The target was a putative GAF sensor protein from Armatimonadota. Its binding site was a largely hydrophobic surface formed by a helix and neighbouring strands, with acidic side chains at either end.

Target sequence: MPGYNWSGVYRLEGDTLVLDEYVGAETDHTRIPVGRGVCGTAVAENKNQVVTDVRELSNYLACSAVTRSEIVVLIRDGERVLGQIDVDGHEVGAFDATDESFLERVAAVLAAHWD

Starting design, a minibinder of 67 residues: QSALEIFEEQEERLEKRTRAAFKAARNVIDRRKDRLSEEEYEEVMRELAEIYEESAKELREEFRKAQ

Modelled complex:
């Protein structure tokens, strides 16, 4: 049954996403440059990313060997990107528009209280 | 498997799949709670709870439509 096997929040500091809080396994990707991986692409394009199968990507940064799908939802103040919510799944196709809608609402709360 | 059991499994799945994201978001706020008044903190937690309730409501509506 698909789930949010890893969930984390990154803060955009300059041209680098810096890991804030997370739930799940430890990761080496605590600092991600804009344009790199799914997370960096979300910032570069200023657009959420819903990836059905990460193995089909050439620009994927592997958080763990078991990750198969990923969803990234931007935290914004207007057009300005503040950070993002990054969620990994262990199964292909774990996320859809329902997950995106939910995560956008969570992102809006974080944006409203972003220091 | 009865319709009730399918419905209960869908509600449980929604709760389990979203809990990690809620926890991560709450931890971001909690890490900085000394910058918030008690009233501001309660408002943030109420906003997060409302998102959870609305998501659960959406799941129940999708299940009802499928009946």
């Amino acid at each position: 049954m698909p789930g949010y096997n890893w969930s984390g929040v990154y803060r955009l500091e300059g041209d680098t996403l810096v890991l804030d809080e997370y739930v799940g396994a430890e990761t080496d990707h605590t600092r991600i440059p804009v344009g790199r991986g799914v997370c960096g692409t979300a910032v570069a394009e200023n657009k959420n990313q819903v990836v059905t199968d990460v193995r089909e990507l050439s620009n994927y940064l592997a958080c763990s060997a078991v990750t198969r799908s990923e969803i990234v939802v931007l935290i914004r103040d207007g057009e300005r990107v503040l950070g993002q919510i990054d969620v990994d799944g262990h199964e292909v196709g774990a996320f859809d528009a329902t997950d995106e809608s939910f995560l956008e609402r969570v992102a809006a709360v974080l944006a409203a209280h972003w220091d | 498997q009865s319709a009730l059991e399918i419905f209960e499994e869908q509600e449980e799945r929604l709760e389990k799949r979203t809990r990690a994201a809620f926890k991560a978001a709450r931890n971001v706020i909690d890490r900085r709670k000394d910058r918030l008044s008690e009233e501001e903190y309660e408002e943030v937690m109420r906003e997060l709870a409302e998102i959870y309730e609305e998501s659960a409501k959406e799941l129940r509506e999708e299940f009802r439509k499928a009946q």

The binder laid two helices across this site. On the first, small residues such as Ala21, Ala25 and Val28 covered the middle, while Arg17 reached target Asp99 at one end and Arg31, Arg32 and Arg35 met target Asp20, Glu21 and Asp115 at the other. The second ran alongside target Phe102, Val109 and His113. All structures and outcomes here were computed, and none was confirmed by experiment.

The first mutant, p.Val28Phe/p.Ile51Trp, was flagged for a large loss of predicted affinity against the starting design. Binder Val28 had nestled among target Val9, Glu21 and Leu110, and binder Ile51 against target Phe102, Arg105 and Val106. With aromatic rings at both positions, the binder could not be placed reliably, perhaps because there was too little room.

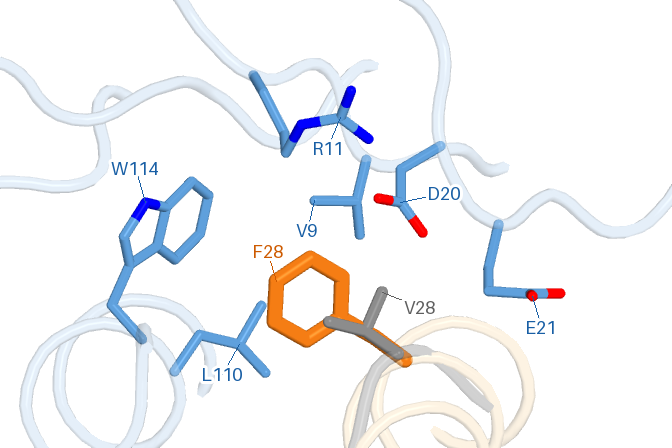
The p.Val28Phe substitution beside target Val9, Glu21 and Leu110, with the old side chain gray, the new one orange and target residues blue. The close-ups each come from a single predicted structure, whose polar contacts are dashed; a bond that most other predictions lack is treated as absent in the text.

On the next prediction, p.Arg17Ile/p.Ile51Tyr made binding much weaker. Binder Arg17 had leaned on target Tyr4, hydrogen-bonded to the Ala94 backbone and paired with Asp99. Isoleucine could supply neither polar interaction, and tyrosine again put bulk at binder position 51. No trustworthy arrangement emerged to show which mattered more.

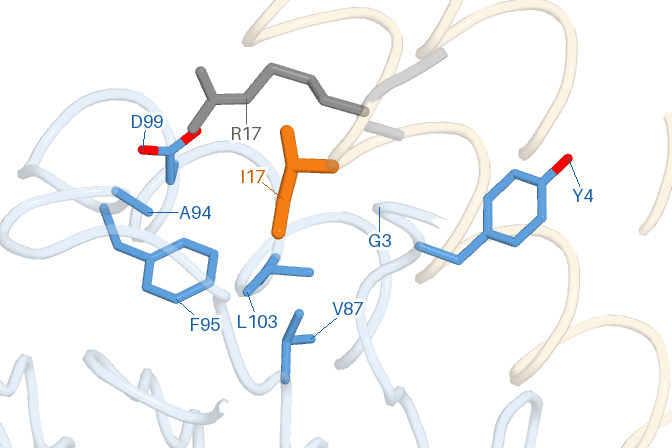
The p.Arg17Ile substitution near target Tyr4, Ala94 and Asp99.

Modelled binding by the p.Arg31Tyr/p.Val44Tyr mutant trailed far behind that of the starting design. Binder Arg31 had formed salt bridges with target Asp20 and Glu21, and binder Val44 had rested on target His113. The new complex was too uncertain to interpret, leaving lost charge and added bulk as plausible causes.

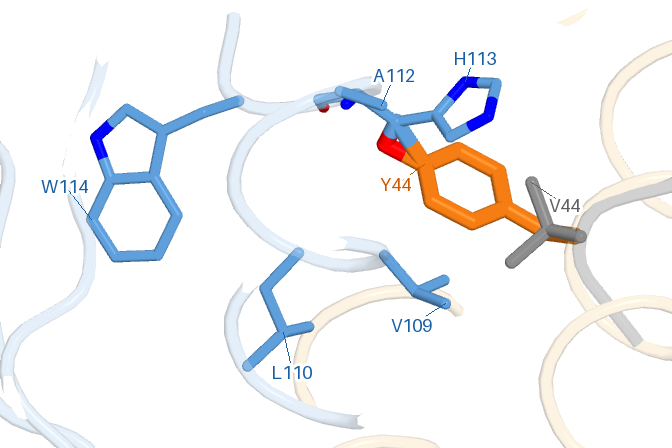
The p.Val44Tyr substitution near target Val109, Leu110 and His113.

As a result of p.Arg35Lys/p.Ser55Lys, predicted affinity increased greatly. Binder Ser55 had only grazed target Phe102, whereas lysine lay against that ring, hydrogen-bonded to Thr98 and formed a salt bridge with Asp99. Binder position 35 meanwhile lost its salt bridge to target Asp115. The reach and charge of Lys55 seemed the likelier benefit, although neither substitution was tested alone. Both were carried forward in the best design so far.

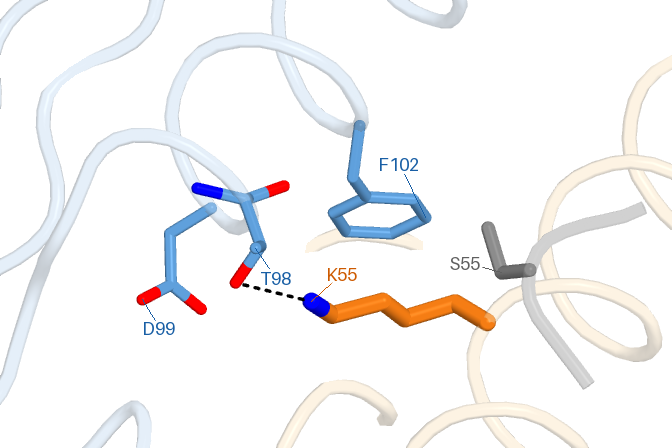
The p.Ser55Lys substitution beside target Thr98, Asp99 and Phe102.

Carrying p.Arg17Tyr/p.Arg32Gln, that binder was expected to attach far less firmly. Its Tyr17 still touched target Tyr4, but the hydrogen bonds and the salt bridge to Asp99 were gone. Its Gln32 rested on target Asp115, escaping the like charge of Arg11 but giving up the pairing with Asp20. Removing positive charge near both acidic ends probably outweighed any relief from repulsion.

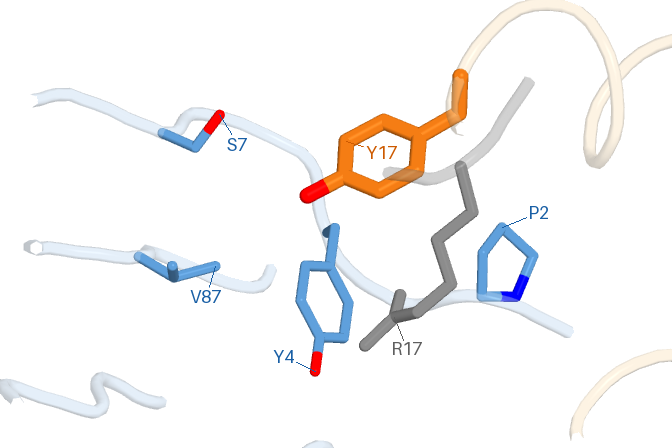
The p.Arg17Tyr substitution near target Pro2, Tyr4 and Ser7, with the old binder laid onto the new pose.

The p.Ala24Tyr/p.Tyr52Leu mutant was flagged for a steep fall in computed affinity. Binder Ala24 had skimmed the target's strands, and tyrosine pressed onto Ser7, Gly8, Val9, Glu21 and Ile85. Binder Leu52 settled on target Phe102, which the old tyrosine had hardly reached. However, binder residues 17, 18 and 21 lost contacts with target Tyr4, suggesting that the new ring had shifted the first helix.

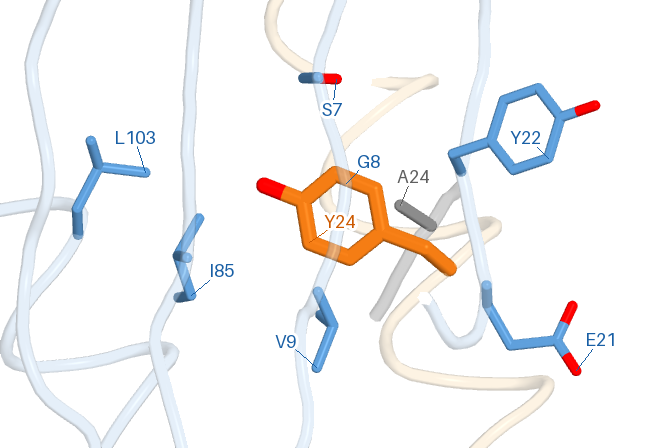
The p.Ala24Tyr substitution among target Ser7, Gly8, Val9, Glu21 and Ile85.

According to the prediction, p.Ala20Ser/p.Ala21Phe weakened binding severely. Binder position 20 stayed on target Val23. At position 21, phenylalanine reached target Ser7, Ile85, Phe102, Leu103 and Val106, but lost alanine's contact with Tyr4 and its backbone hydrogen bond to Ser7. Binder Thr18, Ala25 and Arg32 also lost contacts, so the ring may have gained its place at the expense of the rest of the helix.

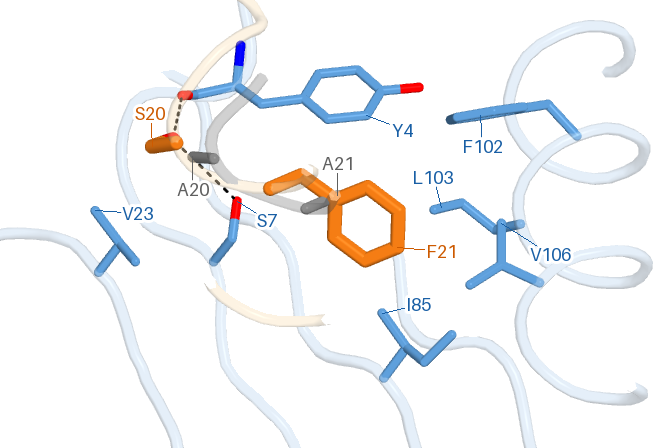
The p.Ala20Ser/p.Ala21Phe substitutions with target Tyr4, Ser7, Val23 and Phe102.

Predicted binding by p.Asn27Leu/p.Ile29Asn fell far short of the best design so far. Binder Leu27 touched target Glu21, as asparagine had. Binder Ile29 had lain against target Leu110 and His113, whereas Asn29 found no lasting partner, and binder Arg32 traded its salt bridge for a hydrogen bond to the target's backbone. A polar group beside leucine and a greasy one beside glutamate both looked like poor matches.

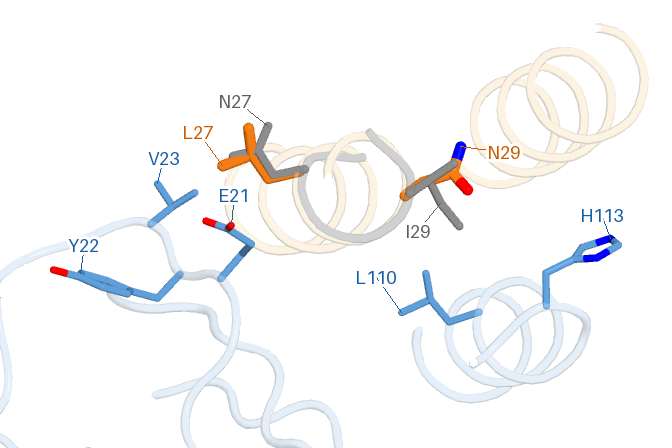
The p.Asn27Leu/p.Ile29Asn substitutions with target Glu21, Leu110 and His113.

With p.Arg13Ala/p.Ala24Thr, computed affinity decreased. Binder position 13 had no stable contact before or after. Binder Thr24 gained hydrogen bonds to target Ser7 and touched Gly8, but binder Ala21 lost its own bond to that serine, and contacts with target Tyr4 slipped away. As with tyrosine, a larger residue at 24 seemed to unseat its neighbours.

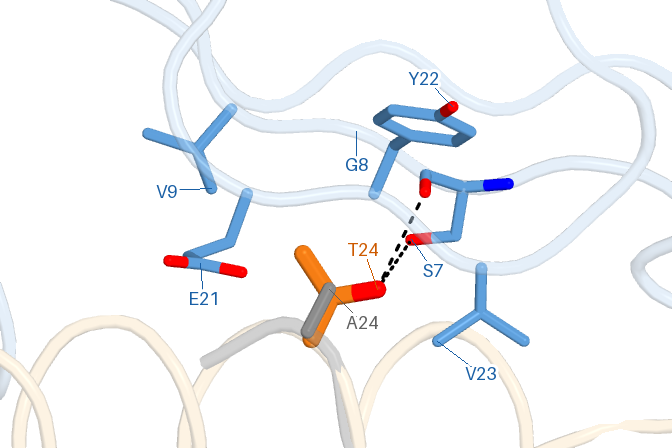
The p.Ala24Thr substitution beside target Ser7, Gly8 and Tyr22.

Bearing p.Arg17Gln/p.Ile29Val, the binder was predicted to hold on less firmly. Its Gln17 merely brushed target Pro2 and Gly3, abandoning arginine's network with Tyr4, Ala94 and Asp99. Its Val29 scarcely reached target Leu110 and no longer met His113. Both replacements were probably too short, and glutamine also lacked the charge.

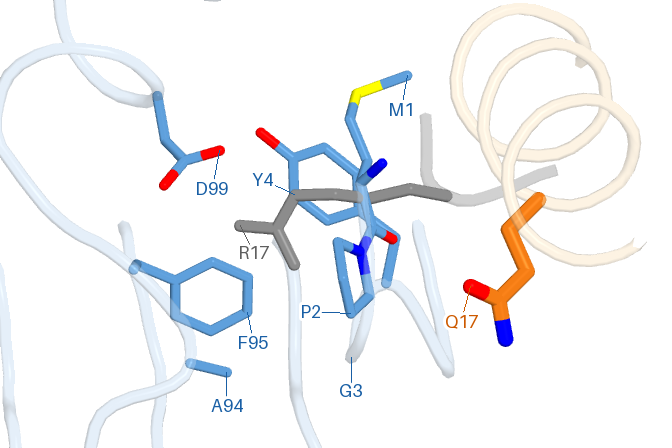
The p.Arg17Gln substitution near target Pro2, Gly3, Tyr4 and Asp99.

For p.Ala25Tyr/p.Arg32Lys, the prediction flagged a loss of affinity. Binder position 25 moved from target Leu110 to Val9, Ile85 and Val106. Binder Lys32 remained near target Arg11 and exchanged the Asp20 salt bridge for contact with Asp115 and a hydrogen bond to the Trp114 backbone. Farther away, binder Arg17 lost its hydrogen bonds and salt bridge, possibly because bulk in the middle had tilted the helix.

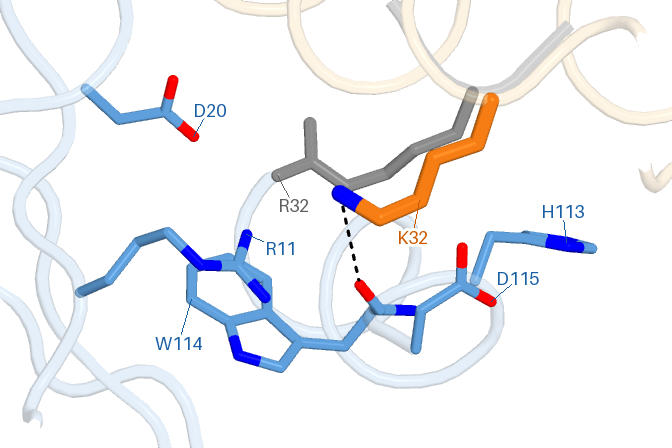
The p.Arg32Lys substitution among target Arg11, Asp20, Trp114 and Asp115.

As modelled, p.Leu48Met/p.Lys55Ala made binding far weaker. Binder Met48 barely met target Val109, where leucine had sat snugly. Binder Ala55 could not reach target Thr98 or Asp99 and kept only a glancing contact with Phe102. That supported a role for lysine at 55, although looser packing at 48 may have shared the blame.

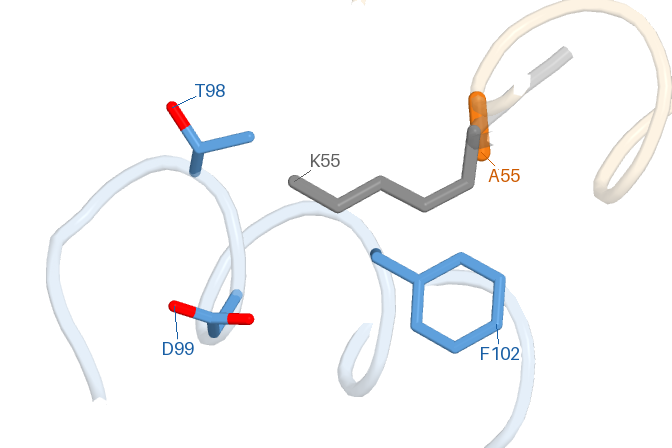
The p.Lys55Ala substitution beside target Thr98, Asp99 and Phe102.

Expected binding by p.Arg32Pro/p.Tyr52Arg lagged far behind that of the best design so far, and the mutant had no dependable placement. Proline removed the binder side chain that had paired with target Asp20 and, lacking a backbone amide hydrogen, may have disrupted the first helix. Binder Arg52 introduced a charge where tyrosine had lightly touched the hydrophobic target Phe102.

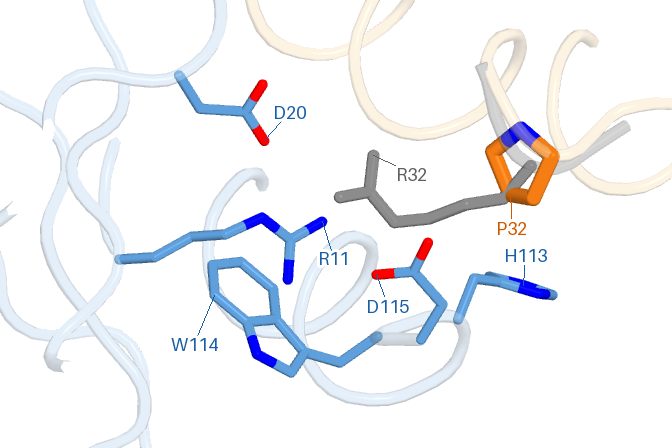
The p.Arg32Pro substitution near target Arg11, Asp20 and Asp115.

Following p.Arg32Phe/p.Glu47Ser, predicted affinity dropped sharply. Binder Phe32 lay against target Arg11 and Asp115 but could not replace the salt bridge to Asp20. Binder Ser47 lost the contact that the longer glutamate had made with target Val109. An uncharged ring seemed ill suited to this mostly acidic corner, though either loss could have contributed.

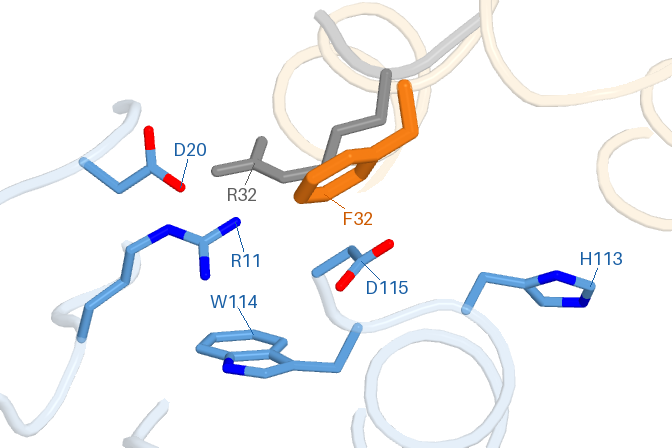
The p.Arg32Phe substitution near target Arg11, Asp20 and Asp115.

Carrying p.Lys16Gly/p.Arg31Lys, the binder was expected to attach more firmly. Its position 16 made no lasting target contact in either form, and its Lys31 kept arginine's salt bridges to target Asp20 and Glu21. Binder Ala24 now rested on target Tyr22, hinting at a small adjustment of the helix, but the contacts did not really explain the gain. Both substitutions were kept, and this became the best design so far.

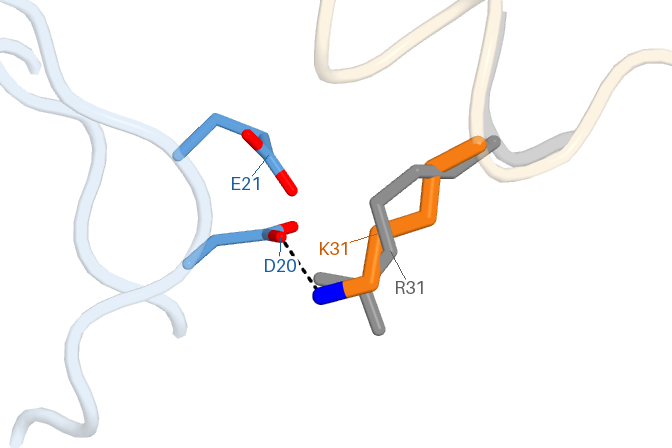
The p.Arg31Lys substitution beside target Asp20 and Glu21.

Against that design, p.Arg17Tyr/p.Lys23Leu made predicted binding weaker. Binder Tyr17 touched target Gly3 and kept the backbone hydrogen bond with Tyr4, but lost arginine's bonds to the Pro2 and Ala94 backbones and its pairing with Asp99. Binder Leu23, like lysine, only grazed target Val23, so the lost polar network seemed the likelier cause.

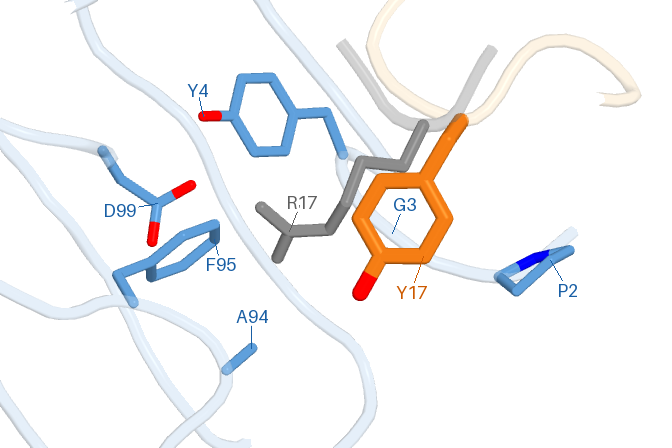
The p.Arg17Tyr substitution near target Pro2, Gly3, Tyr4, Ala94 and Asp99.

Computed binding by p.Arg17Tyr/p.Val44Ile trailed that of the best design so far by a wide margin. Binder Ile44 stayed on target His113. This time binder Tyr17 tucked against target Val87, Phe95 and Phe102 and hydrogen-bonded to Asp99, while binder residues 17, 18 and 21 let go of target Tyr4. The ring's new packing apparently could not make up for arginine's anchoring.

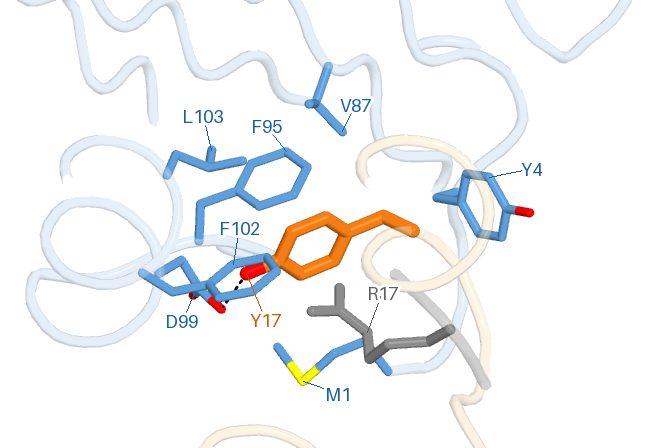
The p.Arg17Tyr substitution among target Val87, Phe95, Asp99 and Phe102, with the old binder laid onto the new pose.

The best design overall was therefore p.Lys16Gly/p.Arg31Lys/p.Arg35Lys/p.Ser55Lys, which was predicted to bind far better than the start.

Final sequence: QSALEIFEEQEERLEGRTRAAFKAARNVIDKRKDKLSEEEYEEVMRELAEIYEEKAKELREEFRKAQ

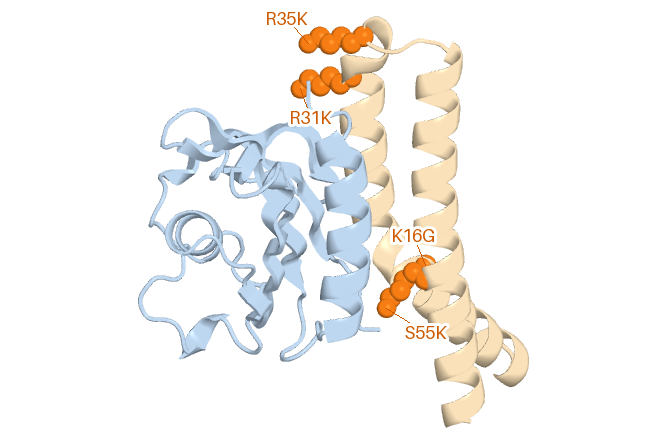
The whole final complex, with the target pale blue, the binder pale orange and the side chains that differ from the start as orange spheres.

So what did this target want? Because substitutions always came in pairs, the lesson for any single position remained an inference, but the predictions favored long, positively charged side chains at both ends of the site. At one end, binder Arg17 tied together target Asp99, Tyr4 and nearby loop backbones, and every mutant that replaced it fared worse. Binder Lys55 lay on target Phe102 and hydrogen-bonded to Thr98, although its salt bridge to Asp99 was absent from the final model. At the other end, binder Lys31 paired with target Asp20 and Glu21, while binder Arg32 and Lys35 both ended up paired with target Asp115.

Between those ends, the predictions favored a low, closely fitting binder surface: alanine at 21, 24 and 25, and aliphatic side chains at Val28, Ile29, Val44, Leu48 and Ile51. They disfavored mutants that removed the charged anchors, shortened the packing residues, put proline in the first helix or crowded the middle with aromatic rings. Where such rings found new contacts, established ones along the helix were lost, and predicted binding suffered.